A methionine, set among the leucines and valines of a helix, marks the binding site on the target, ribonuclease VapC. Nearby lie a short strand, an acidic loop and several charged side chains. All structures and outcomes described here were computed, and none was measured.

Target sequence: MTLFVDTNILIAATVGEPERGEVARDLLDADYEFATTLLNVMEYRTVLTKKKKFEQERVEELIDGLFDRMDVYGPESSDLLEAYAIQRETLLYTMDTVILATSKEVGGPLVTFDGELLDNGAISPEEVLES

Starting minibinder, 94 residues: KIIERGLTEEEQYKLLFDIYFGNGYDEEYYKKLRKILLDKVKEIDVNDKDDLDYVSNLSDDGGEVEVDGEKYYLSKHEAEILAYLVDFKDLLKR

Backbone model:
């Protein structure tokens, strides 16, 4: 079973966030196939460079590691159509709705810490680790 | 590395612009901005530090861009969309 990982999982594992970092790393070390979207990688880069102030070269090496570790899905027109449908029925931000739509179209659950996504069909890393 | 899903590179840029820009804006403004940014991203060399520094500085406060000999002023938000498209262009090369 392939699991889509949200940006906040990747960030928590990378920076070693208190509490969440351990859970995120345990998830990524578990015996699953992992995927993410190109949108998630773009957000990951932005957060690490602009908010966490990582040096660019280090961030690029981390991104290379993501491409080596997991499948990275590009966007598709059906993702946007599904995102509009989700957005009409939820309070999710546009980017989050597209990420969720991609996971549904490809056919893997989205794993996240984000409460709004969890309320709308995503699953927590704790739920994955309990199974 | 990137799992292809059937879109050309240009179609992906249009889709990403649509995702980030959203809707609710005037249609003429939307189409004009999209054309300016998609044309400008084609000019950006993601391997050229000067080009990347230009985009980064532009996204801090907005500023002037030139595309096909025409000058336009971008707000901070509009320049951030350009930076987003340039980030995507860079990742597509992986």
């Amino acid at each position: 079973m392939t699991l889509f990982v949200d940006t906040n999982i990747l960030i928590a594992a990378t920076v070693g966030e208190p509490e969440r970092g351990e859970v995120a790393r345990d998830l990524l070390d578990a015996d699953y196939e992992f995927a993410t979207t190109l949108l998630n990688v773009m957000e990951y880069r932005t957060v690490l460079t602009k908010k966490k102030k990582f040096e660019q070269e280090r961030v690029e090496e981390l991104i290379d590691g993501l491409f080596d570790r997991m499948d990275v899905y590009g966007p598709e027109s059906s993702d946007l159509l599904e995102a509009y449908a989700i957005q009409r029925e939820t309070l999710l931000y546009t980017m989050d709705t597209v990420i969720l739509a991609t996971s549904k179209e490809v056919g893997g659950p989205l794993v996240t810490f984000d409460g709004e996504l969890l309320d709308n069909g995503a699953i927590s890393p704790e739920e994955v680790l309990e199974s | 590395k990137i799992i292809e899903r059937g879109l050309t590179e240009e179609e992906q840029y249009k889709l990403l612009f649509d995702i980030y820009f959203g809707n609710g804006y005037d249609e003429e403004y939307y189409k004009k901005l999209r054309k300016i940014l998609l044309d400008k991203v084609k000019e950006i060399d993601v391997n050229d530090k000067d080009d990347l520094d230009y985009v980064s500085n532009l996204s801090d406060d907005g500023g002037e861009v030139e595309v096909d000999g025409e000058k336009y002023y971008l707000s901070k938000h509009e320049a951030e969309i350009l930076a987003y498209l340039v980030d995507f262009k860079d990742l597509l090369k992986r």

The binder initially met the target through its N-terminal loop, helix 1, helix 4 and its tail. Each step was compared with the working design, the best variant up to that point.

## Step 1: L7N and Y84Q

L7N with Y84Q seemed inconsequential for predicted binding, and the starting design stayed. In the binder's loop, Asn7 kept leucine's contact with target Glu76 and added hydrogen bonds to Glu76 and Ser77. On helix 4, Gln84 still touched target Met42 but lost Met95. Gains and losses may have cancelled.

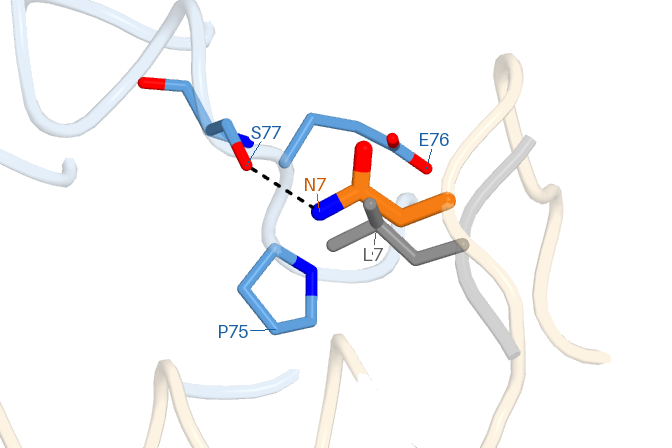
L7N beside target Pro75, Glu76 and Ser77, with the old side chain gray, the new one orange and target residues blue. The close-ups each come from a single predicted structure, whose polar contacts are dashed; a bond that most other predictions lack is treated as absent in the text.

## Step 2: I3F and R5Y

I3F and R5Y were expected to lower affinity sharply. Binder Ile3 had paired its backbone with target Val72 and Gly74, while Arg5 had formed a salt bridge to target Asp79. The variant could not be placed reliably; lost charge and added bulk are both plausible causes.

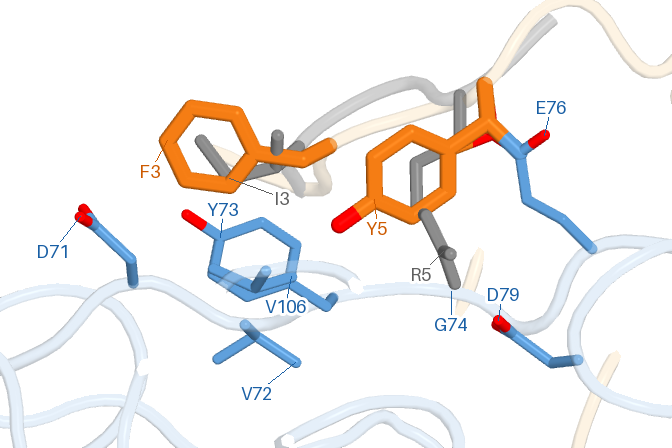
I3F and R5Y near target Val72, Tyr73, Gly74 and Asp79.

## Step 3: I19R and F88N

I19R with F88N was expected to weaken binding greatly. Binder Ile19 had rested against target Met95 and Val98, and binder Phe88 against target Leu38, Met42 and Pro75. No dependable complex emerged, probably because charged or polar groups suit these oily surfaces poorly.

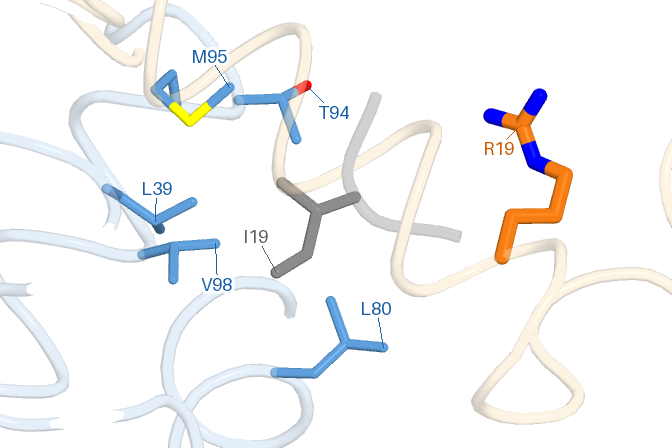
I19R laid onto the earlier design's pose, near target Leu39, Met95 and Val98.

## Step 4: R5Y and Y84M

Consider R5Y with Y84M: the pair hurt predicted binding. Binder Tyr5 lay against target Glu76 and Glu105, but lacked arginine's salt bridge to Asp79 and hydrogen bond to Gly74. Binder Met84 kept target Met42 and lost Met95. A neutral ring likely suited the acidic patch less well than arginine.

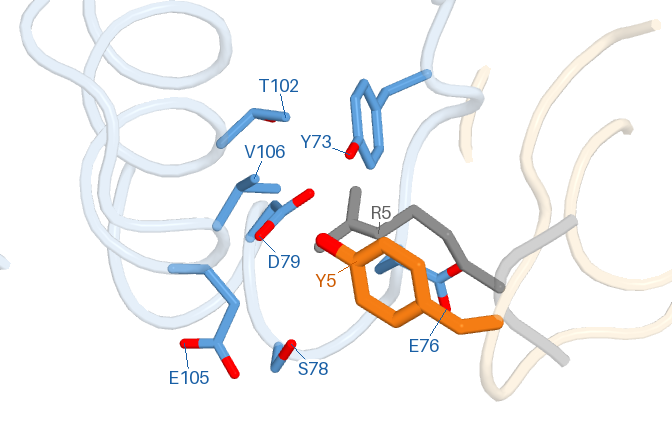
R5Y among target Glu76, Asp79 and Glu105.

## Step 5: Y84Q and D87T

Y84Q and D87T appeared highly favorable to predicted binding and entered the working design. On helix 4, Gln84 gave up tyrosine's methionine contacts and hydrogen-bonded to target Thr46. Binder Thr87 replaced a salt bridge to target Arg45 with a hydrogen bond and also touched Met42. Elsewhere, binder Ser56 gained hydrogen bonds to target Lys50. Since Y84Q had brought no gain alongside L7N, the benefit may have come from threonine or from the combination.

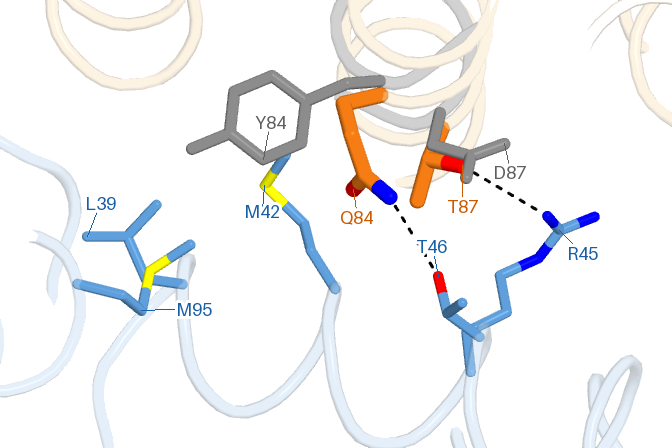
Y84Q and D87T beside target Met42, Arg45 and Thr46.

## Step 6: L16I and L91N

L16I and L91N were expected to reduce affinity steeply. Binder Leu16 had touched target Met42 and Pro75, and binder Leu91 had sat against target Leu38, Val41 and Phe67. The variant had no convincing placement. A polar amide in that hydrophobic patch is a likely culprit, though L16I may have contributed.

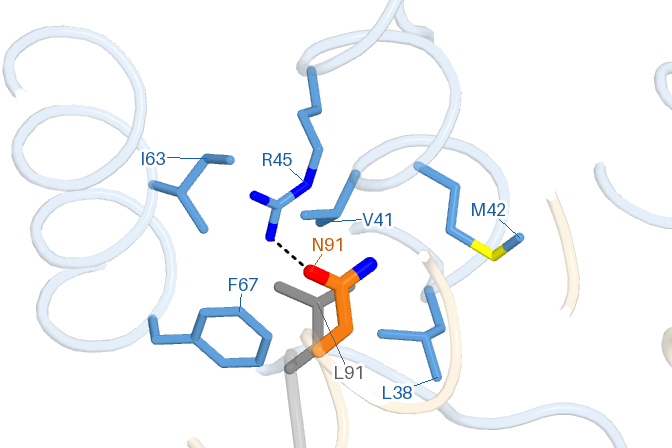
L91N near target Leu38, Val41, Ile63 and Phe67.

## Step 7: Y20Q and Q84Y

Y20Q with Q84Y was expected to weaken binding. On helix 1, Tyr20 had covered target Leu39, Met42 and Met95, whereas glutamine made no lasting contact. Restoring binder Tyr84 exchanged the hydrogen bond to target Thr46 for contact with Met42. Either loss could explain the decline.

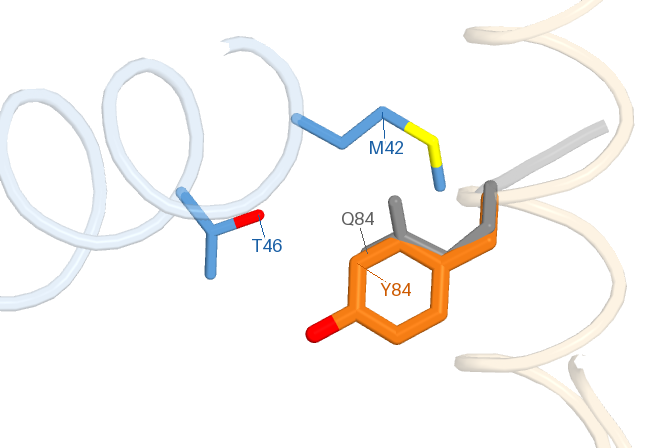
Q84Y beside target Met42 and Thr46.

## Step 8: E4S and D90L

Next came E4S and D90L, which helped predicted binding and were carried forward. On helix 4, Asp90 had sat close to the similarly charged target Glu60; leucine lay along target Arg45 instead. In the binder's loop, Glu4 had lacked a steady partner, and serine only grazed target Glu76. Both changes removed negative charge, which may have eased repulsion from an acidic target. Binder Asp53 also gained a hydrogen bond to target Gln56.

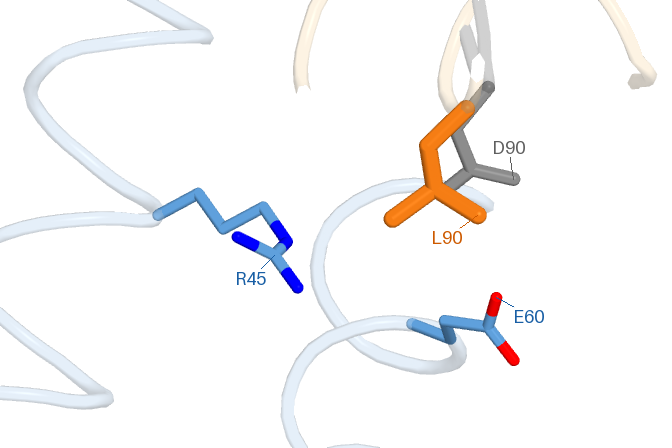
D90L with target Arg45 and Glu60.

## Step 9: L16A and L52K

In the working design, L16A and L52K looked very unfavorable to modelled binding. Binder Leu16 had reached target Leu38 and Pro75, which alanine did not. On helix 3, Lys52 replaced a faint contact with target Gln56 by a salt bridge to Glu60, apparently too little to offset the lost packing.

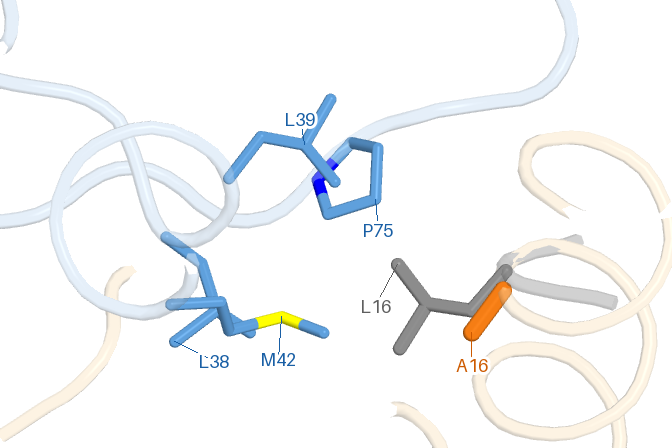
L16A near target Leu38, Met42 and Pro75.

## Step 10: Q84E and L91F

Q84E and L91F were expected to lower affinity by a wide margin. Binder Glu84 lost the hydrogen bond to target Thr46 and added negative charge. Binder Phe91 spread beyond leucine's partners, target Val41 and Ile63, to Leu38, Met42, Arg45 and Phe67, while binder Leu90 lost its contact with Arg45. The ring may have crowded the site, or the glutamate may have outweighed its extra packing.

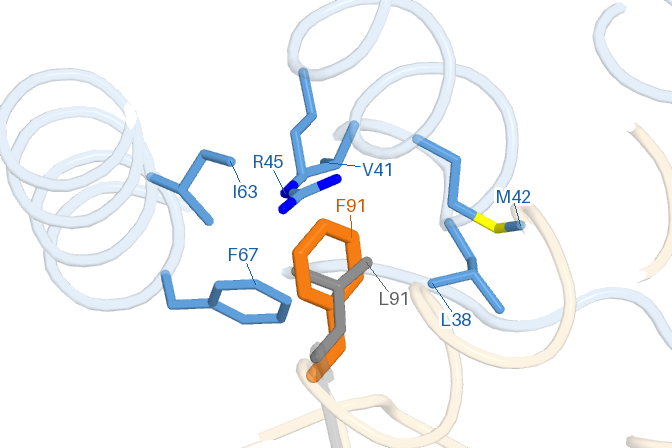
L91F among target Leu38, Val41, Met42, Ile63 and Phe67.

## Step 11: I3T and Q84F

I3T with Q84F was predicted to weaken binding. Binder Thr3 preserved the backbone pairing but no longer touched target Asp71. Binder Phe84 gave up the bond to target Thr46 and settled on Leu39, Met42 and Met95. Binder Tyr20 lost target Leu39 and Met42, suggesting that the rings competed for one surface.

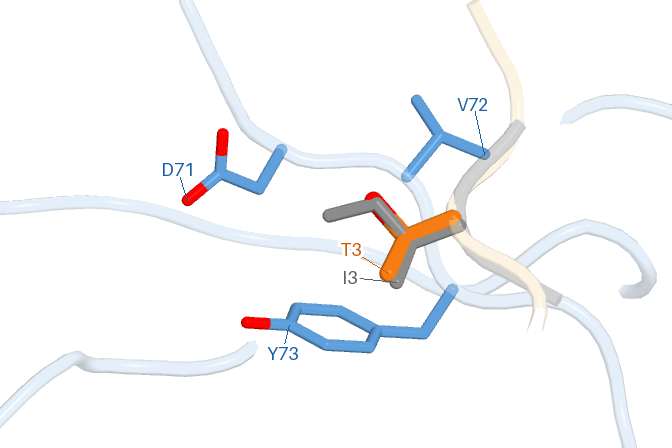
I3T beside target Asp71, Val72 and Tyr73.

## Step 12: L7F and L52F

As for L7F with L52F, the pair hurt computed binding. Binder Phe7 extended from target Glu76 to Ser77, and binder Phe52 leaned on target Arg45 and Gln56. Binder Asp53 lost its hydrogen bond to Gln56. Large rings may have been a poor match for these polar surroundings.

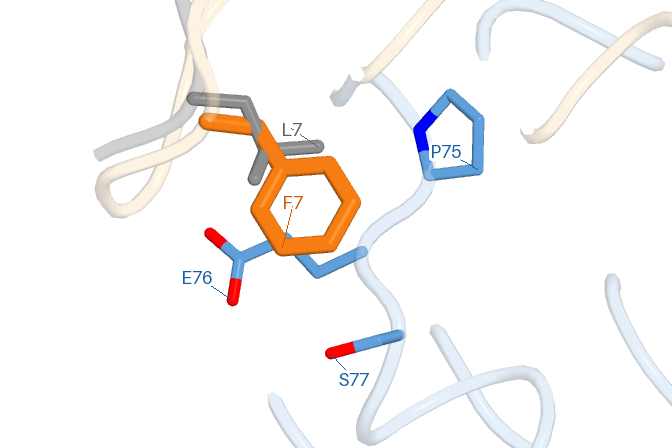
L7F near target Pro75, Glu76 and Ser77.

## Step 13: R5Y and L91N

R5Y with L91N seemed strongly unfavorable to predicted binding. The changes removed the arginine that paired with target Asp79 and the leucine that met Val41 and Ile63. No reliable arrangement was found. This agreed with earlier steps containing either change, although neither was tested alone.

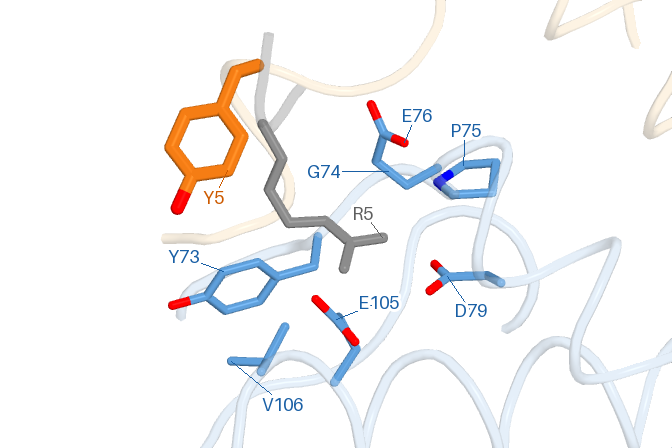
R5Y laid onto the earlier design's pose, near target Gly74, Glu76 and Asp79.

## Step 14: R5K and Y20I

R5K and Y20I were expected to cut affinity severely. Binder Lys5 stayed positive but paired with target Glu105, leaving Asp79 and the Gly74 backbone. Binder Ile20 only brushed target Met42, where tyrosine had also covered Leu39 and Met95. Arginine's branched head, the ring's reach, or both probably mattered.

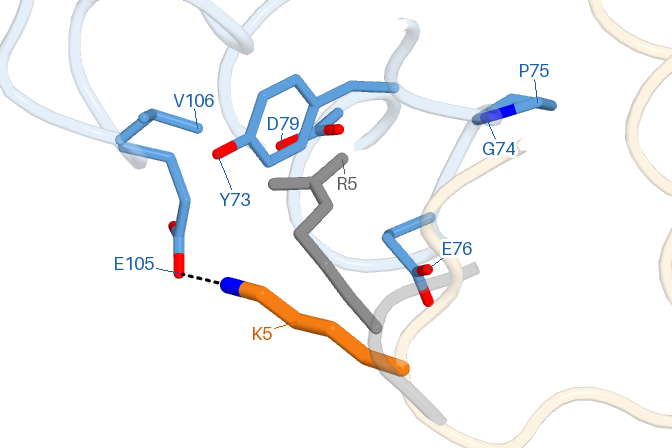
R5K among target Gly74, Glu76, Asp79 and Glu105.

## Step 15: Y20F and N23S

Y20F with N23S was expected to leave binding about as it was, and was not kept. Binder Phe20 held on to target Leu39 and Met42, though not Met95, suggesting that the hydroxyl was dispensable. In a binder loop, Ser23 lost only glancing contacts with the target's Tyr84 and Gln87.

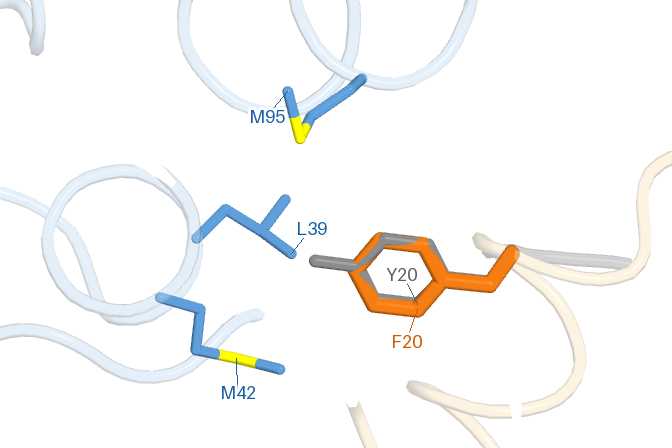
Y20F beside target Leu39, Met42 and Met95.

## Step 16: Q12L and F21A

Consider Q12L and F21A, both on helix 1. They helped predicted binding and joined the working design. Binder Gln12 had no steady partner, whereas leucine rested on target Pro75, plausibly extending the hydrophobic interface. Position 21 made no lasting contact before or after, so contacts do not explain any part it played.

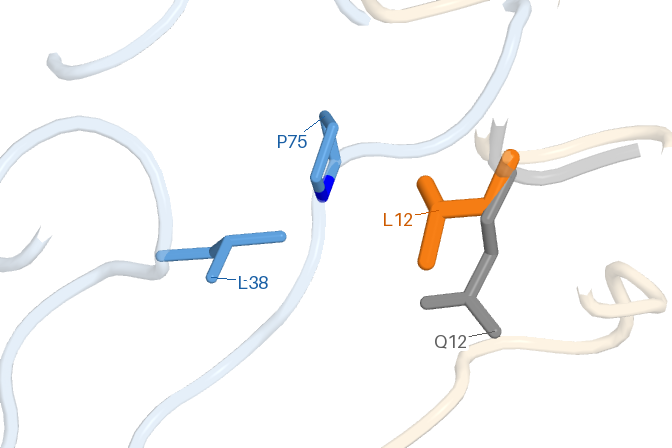
Q12L near target Leu38 and Pro75.

## Step 17: L15F and I19W

L15F with I19W appeared unfavorable to modelled binding. On helix 1, Phe15 kept target Pro75 and Leu80 but lost Glu76 and Ser77. Binder Trp19 reached target Thr94 and Met95 and left Pro75. Binder Leu16 and Tyr20 also lost contacts, so the larger residues may have disturbed the helix's fit.

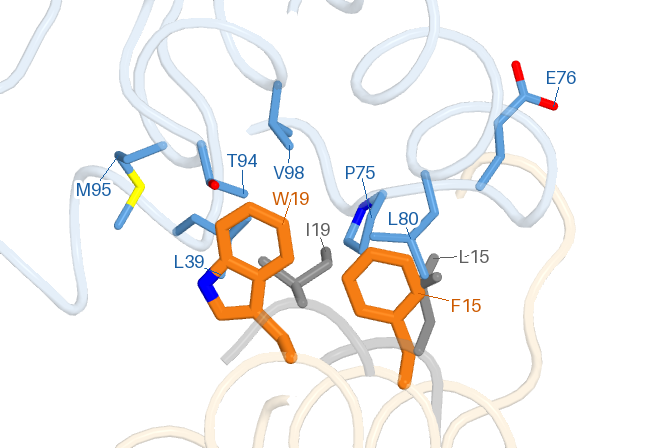
L15F and I19W among target Pro75, Leu80, Met95 and Val98.

## Step 18: D26S and N57D

D26S and N57D were expected to leave affinity essentially intact and were not adopted. Binder position 26, in a loop, had no steady target contact in either form. Position 57, on helix 3, only skimmed target Lys50, and aspartate formed no salt bridge with it.

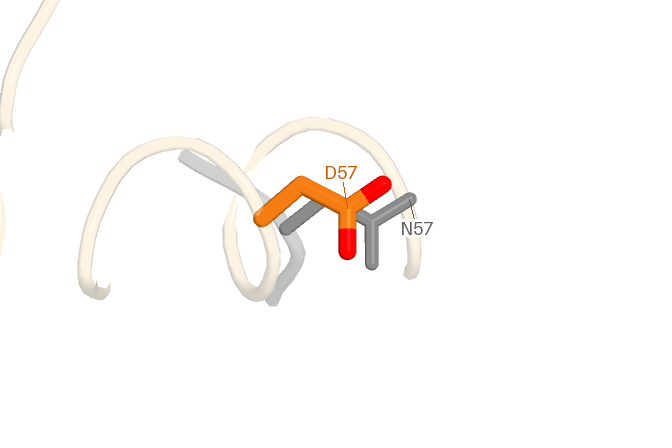
N57D, with no target residue close enough to be drawn.

## The resulting design

The best design was that of step 16, carrying E4S, Q12L, F21A, Y84Q, D87T and D90L. Its predicted binding was far better than the starting design's, and its interface was modelled with confidence.

Final sequence: KIISRGLTEEELYKLLFDIYAGNGYDEEYYKKLRKILLDKVKEIDVNDKDDLDYVSNLSDDGGEVEVDGEKYYLSKHEAEILAQLVTFKLLLKR

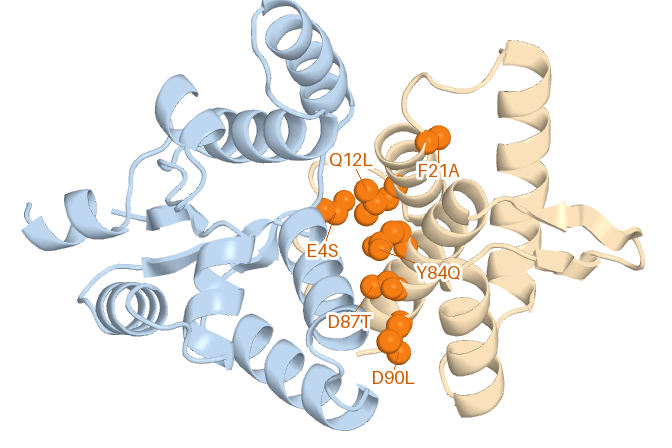
The whole final complex, with the target pale blue, the binder pale orange and side chains that differ from the start as orange spheres.

## What the predictions favored

Changes came in pairs, so preferences at single positions are inferences. In the binder's N-terminal loop, the predictions favored Ile3 paired with the target's strand and Arg5 reaching target Gly74 and Asp79. On helix 1, they favored medium-sized aliphatic residues at 12, 15, 16 and 19 over the hydrophobic surface around target Pro75, and an aromatic ring at 20 against target Leu39 and Met42.

On helix 4, the favored combination was Gln84 and Thr87, hydrogen-bonding to target Thr46 and Arg45, followed by nonpolar Phe88, Leu90 and Leu91. Helix 3 added polar contacts to target Lys50 and Gln56.

The predictions argued against polar residues at binder positions 19, 88 and 91, shrinking Leu16, replacing Arg5, losing the ring at 20, and acids at 84 or 90. Variants that put larger rings in place of leucine or isoleucine also fared worse, even when those rings touched more of the target.